Designing a minibinder against an ABM domain-containing protein from Actinomycetes

Target sequence: MNQPAPVIVMAILLPRPGSEDRVESALLKAVEATHAQDDGCELYAAHRRIKGKPGFVVIEKWSSGALLGAHASGPAFAALTSDLVDLLVEPMEVSVLQPLPAGDEKLGQL

Starting binder sequence: SELKRAKADLGEFVADEISDSHFPVVSLAMGAFLKFLEGGKPEDFLRIYENVKEKVGSEDLARKFANHLLRITEIVRRQ

Predicted structure:
């Protein structure tokens, strides 16, 4: 069996005005749950936007697409999306990305 | 275990056949499904299926997803 390729995920969450603290709380709970529960998680890191609309970005790394799929259909992510009902201006934006390593081994990939 | 394999098969299906943009749809459906496993009725399951079908825009994908969920339901209710 060929070694599965890692995948990178970027998720963008834009809270409704007044819901920022609730979204942050739900997100940090999901970070802890994902680290504890989801095999293949190599990175799951929440970030607050510094400029522009208030919002959060999650940057993730998964050992394989299949393990990301298990996470996407798993209880940690289900709890997060349930907690976020009616708290976002639009559905969470999810992008699944293929690494393009180049240059320095540390600087050119996650 | 039989349940671990069923969950893994669902994960592979999601990874292979569900668009990235629909992962939140799958996730909300899984939340409703986990609640359904606690004592839901057949009409609760049908609502999950219909919502996925509508939001994903594919009856075939919704049926495949529902079949994975029914397999898990059978295993859980046997235990």
């Amino acid at each position: 069996m060929n070694q599965p390729a890692p995948v990178i995920v970027m998720a963008i969450l834009l809270p409704r005005p007044g819901s920022e603290d609730r979204v942050e709380s739900a997100l940090l709970k999901a970070v802890e749950a994902t680290h504890a529960q989801d095999d293949g998680c190599e990175l799951y890191a929440a970030h607050r936007r510094i400029k522009g609309k208030p919002g959060f970005v999650v940057i993730e790394k998964w050992s394989s697409g299949a393990l990301l799929g298990a996470h996407a259909s798993g209880p940690a992510f289900a709890a997060l999306t349930s907690d976020l009902v009616d708290l976002l201006v639009e559905p969470m934006e999810v992008s699944v990305l293929q690494p393009l390593p180049a240059g320095d081994e540390k600087l050119g990939q996650l | 275990s039989e349940l671990k394999r069923a969950k893994a098969d669902l994960g592979e299906f999601v990874a292979d056949e569900i668009s990235d943009s629909h992962f939140p749809v799958v996730s909300l459906a899984m939340g409703a499904f986990l609640k359904f496993l606690e004592g839901g009725k057949p009409e609760d399951f049908l609502r999950i299926y219909e919502n996925v079908k509508e939001k994903v825009g594919s009856e075939d994908l919704a049926r495949k997803f529902a079949n994975h969920l029914l397999r898990i339901t059978e295993i859980v209710r046997r235990q």

All structures and changes in binding described here were predicted by computation, and none was measured.

1. Introducing L28H/M30L into the starting design, the first incumbent, was predicted to lower binding sharply. In the binder's second helix, L28 had rested against target T81, and M30 against target S73. The candidate could not be placed reliably on the target, and the effects of the two edits could not be separated.

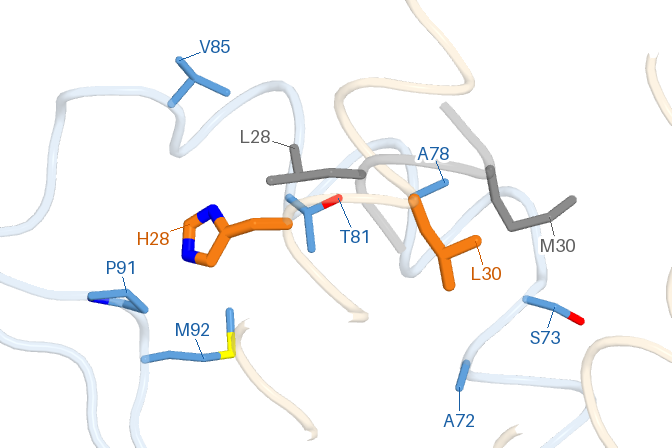
L28H/M30L near target S73 and T81, with old side chains in gray, new ones in orange and target residues in blue. These views use one predicted model apiece and draw its polar contacts as dashes; a bond that most other predictions lack is treated as absent in the text.

2. Grafting P24I onto the incumbent greatly loosened its modelled grip. Binder P24, in the second helix, had contacted V94 on a target strand. Branched isoleucine may have fitted poorly where the compact proline ring had sat, although no dependable complex emerged to confirm this.

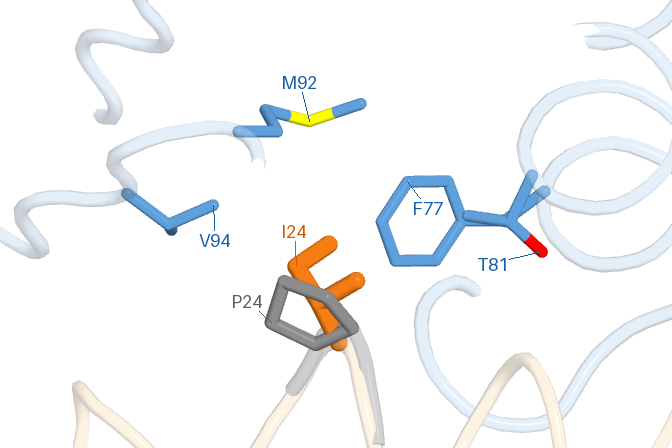
P24I overlaid on the incumbent's pose, near target M92 and V94.

3. Following L10Q, the binder was expected to bind far less tightly. L10, in its first helix, had leaned on target S73, and with glutamine the docking became uncertain. A polar amide is costly to bury without hydrogen bond partners, which may explain the loss.

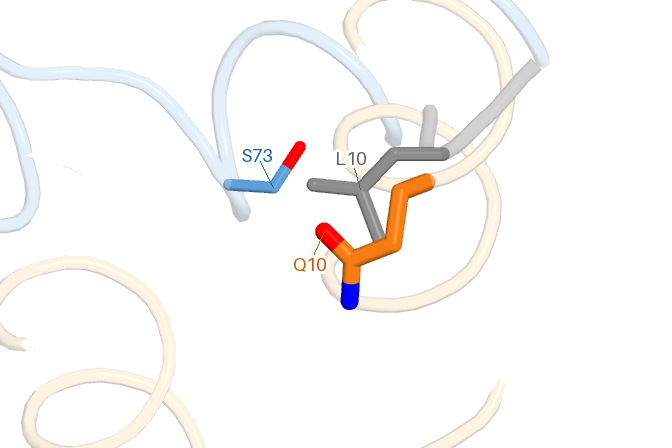
L10Q overlaid on the incumbent's pose, beside target S73.

4. Introducing L10M/G31N lowered predicted binding steeply. Binder L10 had met target S73, while G31 in the second helix had grazed target A78. Asparagine may have crowded that close approach, but the candidate had no trustworthy placement, and the methionine could also have been responsible.

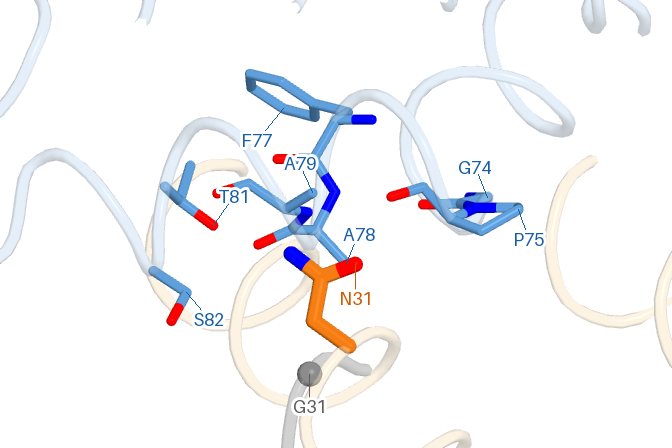
G31N on the incumbent's pose, near target P75, A78 and T81.

5. Grafting D20G onto the incumbent left its computed grip about unchanged, and the edit was not kept. Binder D20, in the second helix, had lain against target V96 and hydrogen bonded to its backbone. Glycine only brushed target V94 and V96. Elsewhere, binder A15 gained contact with target G65 and binder F23 with target V96, while binder L34 lost target P75. Either these shifts balanced out or the aspartate had contributed little.

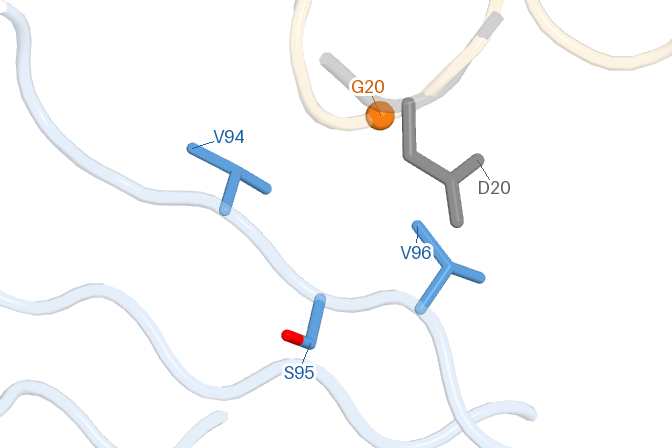
D20G beside target V94, S95 and V96.

6. Following S27N, the binder was predicted to hold the target much more weakly. Its S27, in the second helix, had nestled against target F77 and T81, hydrogen bonding to T81 and to the backbone of F77 and A78. Asparagine is also polar, but it gave no reliable complex, suggesting that it was too large for this spot.

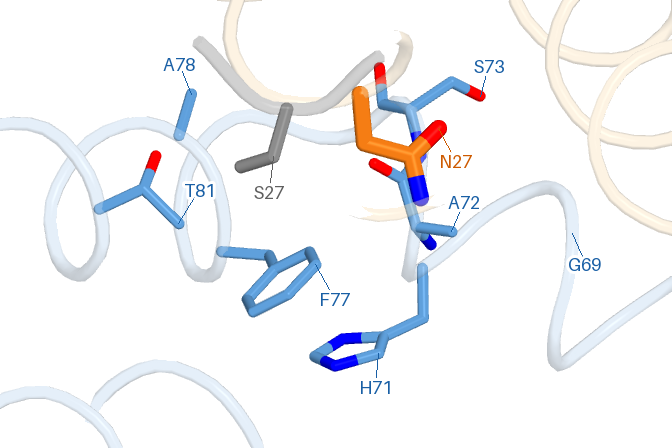
S27N on the incumbent's pose, among target F77, A78 and T81.

7. Introducing V26F caused a large drop in predicted binding. Binder V26, in the second helix, had sat against target S73, and the candidate's position on the target was unresolved. An aromatic ring probably needed more room than the target helix allowed.

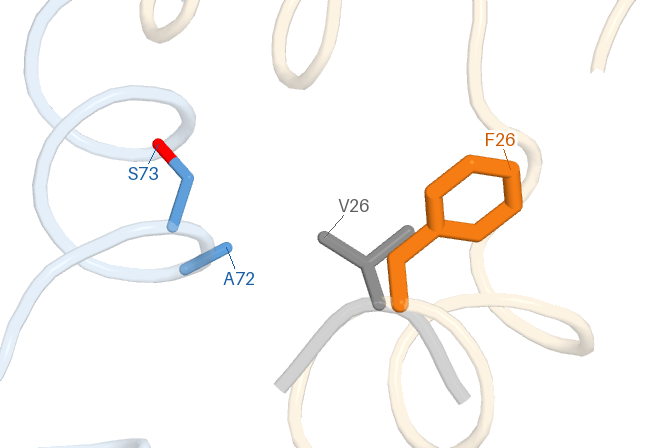
V26F overlaid on the incumbent's pose, beside target A72 and S73.

8. Grafting L34V onto the incumbent severely weakened its modelled grip. Binder L34, further along the second helix, had made a nonpolar contact with target P75. Valine is shorter and less suited to helices, so either reach or helix stability may have suffered, but the docking was too uncertain to say.

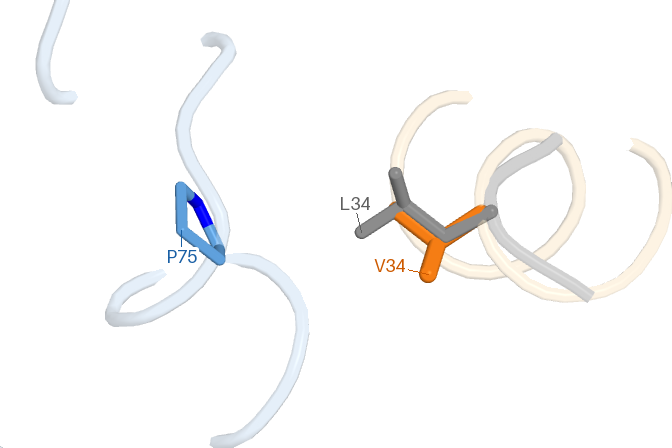
L34V on the incumbent's pose, next to target P75.

9. Following G11Q/V14Q, the binder was expected to bind far less tightly. In its first helix, G11 had skimmed target A66, G69, A70 and S73, and V14 had covered target G69. Such small residues let helices approach closely. Either glutamine could have obstructed that approach, and no convincing complex was obtained.

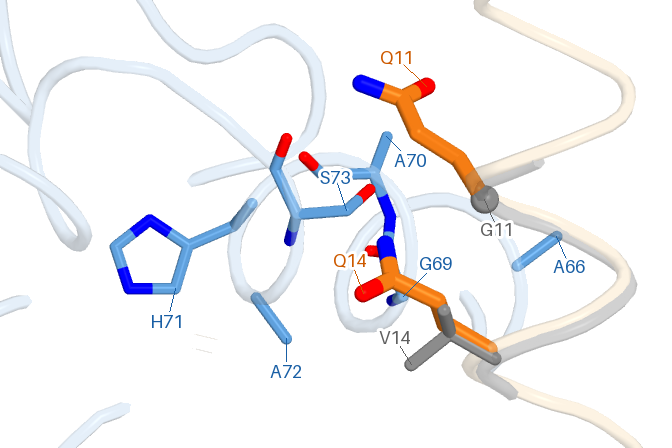
G11Q/V14Q on the incumbent's pose, facing target A66, G69, A70 and S73.

10. Introducing L28K/L34V lowered computed binding sharply. The two binder leucines had contacted target T81 and P75, respectively, and the candidate could not be docked with confidence. Because L34V alone had already caused a large loss, this result said little about lysine at position 28.

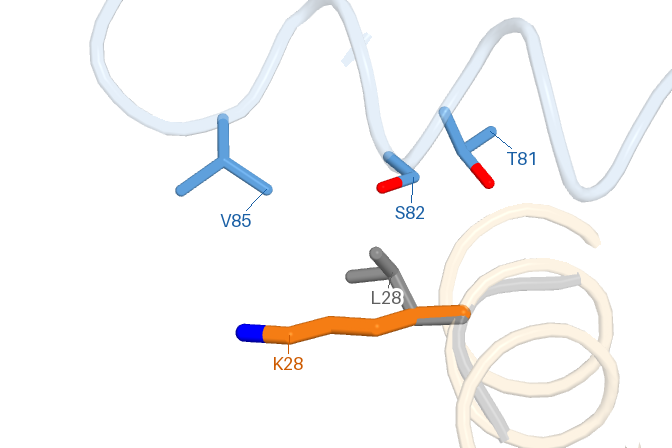
L28K on the incumbent's pose, near target T81, S82 and V85.

11. Grafting D20P onto the incumbent greatly improved its predicted grip, and this candidate became the new incumbent. Proline gave up the hydrogen bond to the backbone of target V96 but lay against both V94 and V96, while binder P24 eased away from target V94. Covering both valines with nonpolar atoms probably mattered, since merely removing the aspartate with glycine had brought no gain.

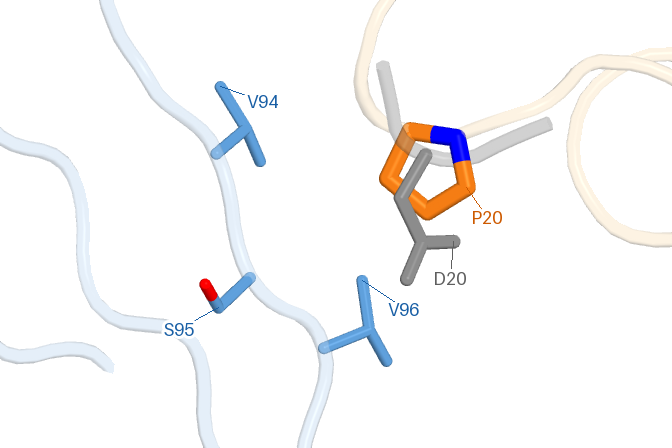
D20P beside target V94, S95 and V96.

12. Following L28H/L34M, the binder was predicted to bind less tightly than the P20 incumbent. Binder H28 made only glancing contact with target T81, where leucine had sat firmly, whereas binder M34 still reached target P75. The contacts pointed toward histidine as the cause, but neither edit was tested alone.

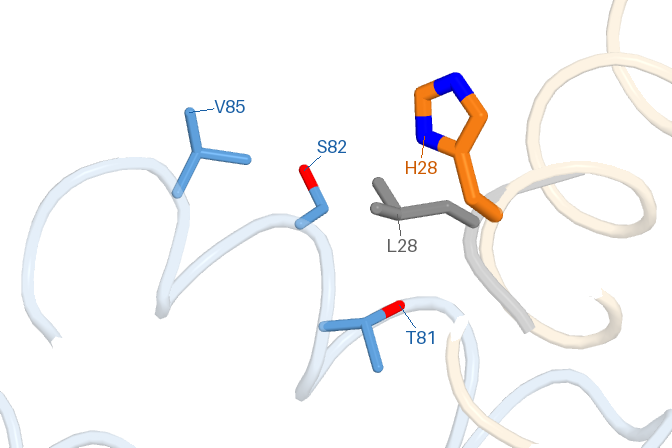
L28H near target T81, S82 and V85.

13. Introducing P20D/P24T greatly reduced modelled binding. Binder P20 had covered target V94 and V96, and binder P24 had lightly touched target F77, T81 and M92. The candidate had no dependable placement. Restoring aspartate undid the earlier gain and might have accounted for the loss, leaving the role of threonine unclear.

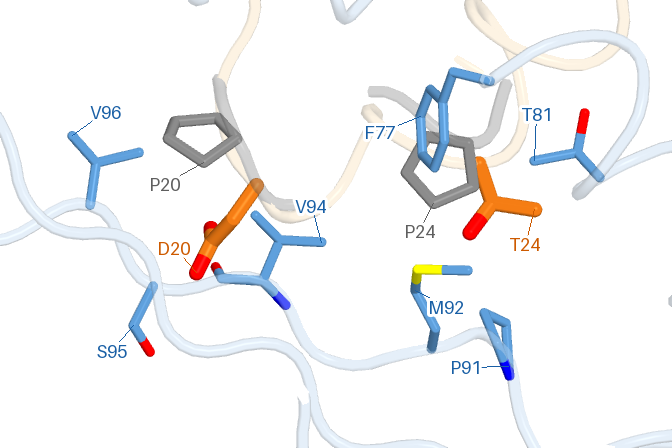
P20D/P24T on the incumbent's pose, near target F77, M92, V94 and V96.

14. Grafting V26Y onto the incumbent loosened its computed grip by a wide margin. Binder V26 had contacted target S73, but tyrosine found no consistent partner on the target. Together with V26F, this suggested that the position suited a compact side chain better than an aromatic ring.

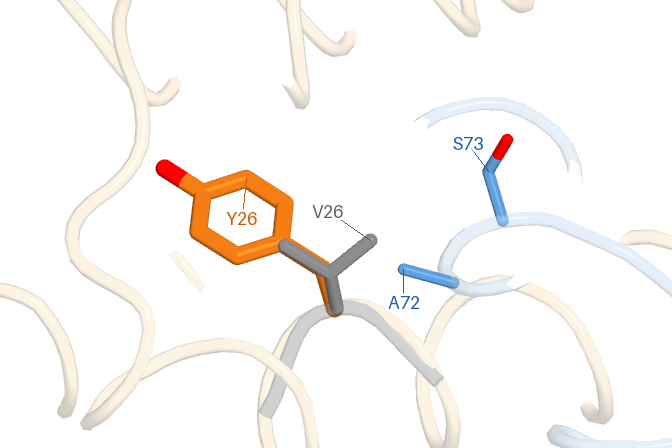
V26Y beside target A72 and S73.

15. Following L10I/E12F, the binder was expected to bind much less tightly. In its first helix, I10 kept only a faint version of leucine's contact with target S73. Binder F12 settled against target A66, which glutamate had scarcely reached. A new contact therefore did not ensure a better candidate, although the loss could not be assigned to either edit.

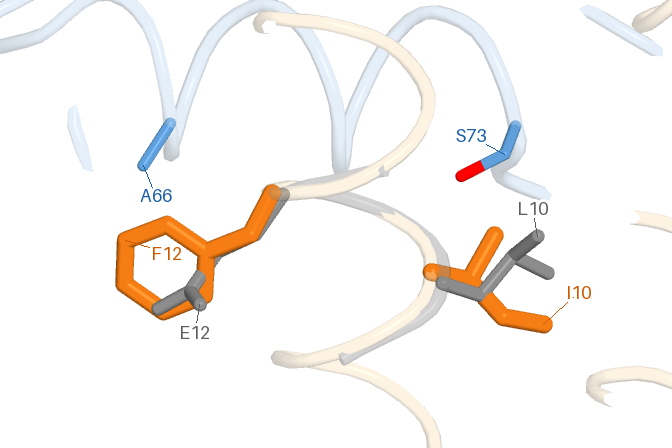
L10I/E12F facing target A66 and S73.

16. Introducing F23Q/L28A lowered predicted binding steeply. In the binder's second helix, F23 had pressed against target L68 and A72, and L28 against target T81. Both edits removed nonpolar surface, a plausible reason why no well-defined complex remained, but their separate costs were unknown.

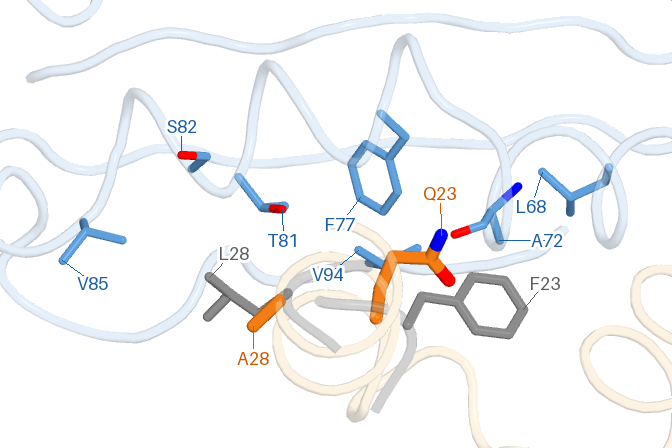
F23Q/L28A on the incumbent's pose, near target L68, A72, F77 and T81.

17. Grafting P20E/G31A onto the incumbent improved its modelled grip, and both edits were carried forward. Binder E20 retained contact with target V94 and V96, perhaps because glutamate has one more methylene group than aspartate to lay across them. Binder A31 rested on target A78, which glycine had only grazed, while binder L28 lost its contact with target T81. Alanine may have filled a small gap and steadied the helix, but the credit belonged to the pair.

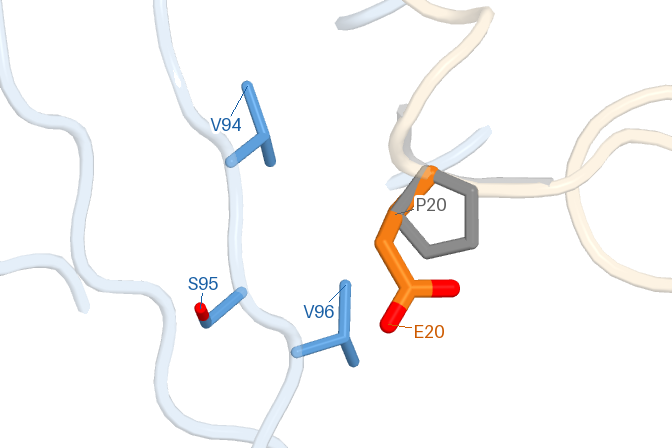
P20E beside target V94, S95 and V96.

18. Following S27G, the binder was predicted to bind more tightly, and this candidate became the incumbent. Serine's contacts with target F77, A78 and T81 gave way to a hydrogen bond from the glycine backbone to T81, and binder L28 regained its contact with that threonine. Removing the side chain may have let the helices sit closer, consistent with the large loss for the bulkier asparagine.

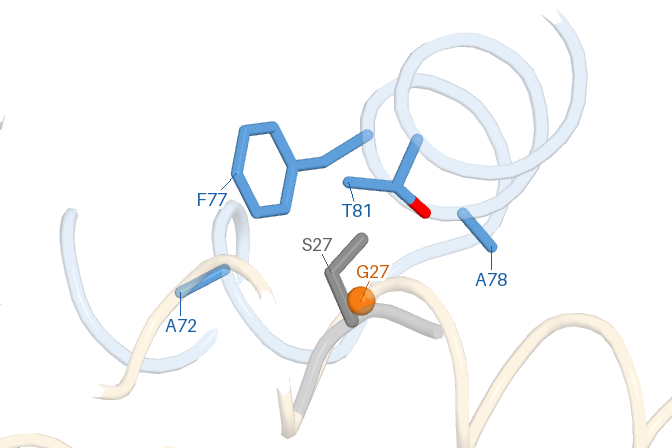
S27G among target A72, F77, A78 and T81.

19. Introducing M30Y left predicted binding about the same, so the incumbent stayed. Tyrosine preserved methionine's contact with target S73 and also reached G74 and A78, while binder L28 gained target S82. The position evidently had room for a ring, but the contacts did not explain why a broader footprint brought no benefit.

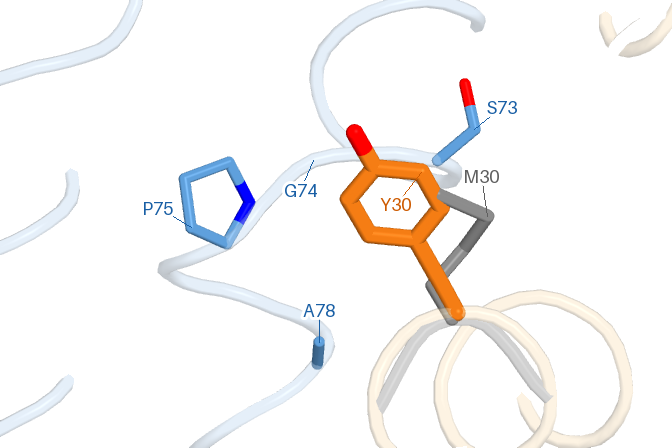
M30Y near target S73, G74, P75 and A78.

The best design overall was candidate 18, which differed from the start by D20E/S27G/G31A. It had a confidently modelled interface and far better predicted binding than the starting design.

Final binder sequence: SELKRAKADLGEFVADEISESHFPVVGLAMAAFLKFLEGGKPEDFLRIYENVKEKVGSEDLARKFANHLLRITEIVRRQ

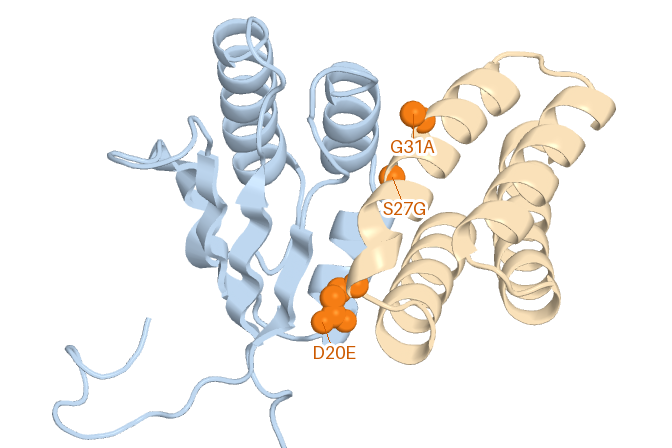
The whole final complex, with the target in pale blue, the binder in pale orange and side chains that differ from the start as orange spheres.

Against this target, the predictions favored two binder helices fitted closely to a helical surface rich in small residues. From the first helix, L10 met target S73 and V14 met target G69. The second supplied most of the nonpolar contact: F23 against target L68, A72 and F77, V26 and M30 against target S73, L28 against target T81 and V85, and L34 against target P75. Position 30 also tolerated tyrosine.

Near target A78 and T81, the predictions favored very small binder residues. Glycine did best of those tried at 27, where its backbone and that of L28 hydrogen bonded to target T81. Alanine at 31 was favored in combination with glutamate at 20. Position 20 appeared to need a side chain able to lie across target V94 and V96, as proline and glutamate did.

The predictions disfavored aromatic rings at binder position 26, asparagine at 27, isoleucine in place of P24, glutamine in place of L10 and valine in place of L34. Replacing binder G11, V14, F23 or L28 also accompanied losses, though only in paired edits, so those warnings were less certain.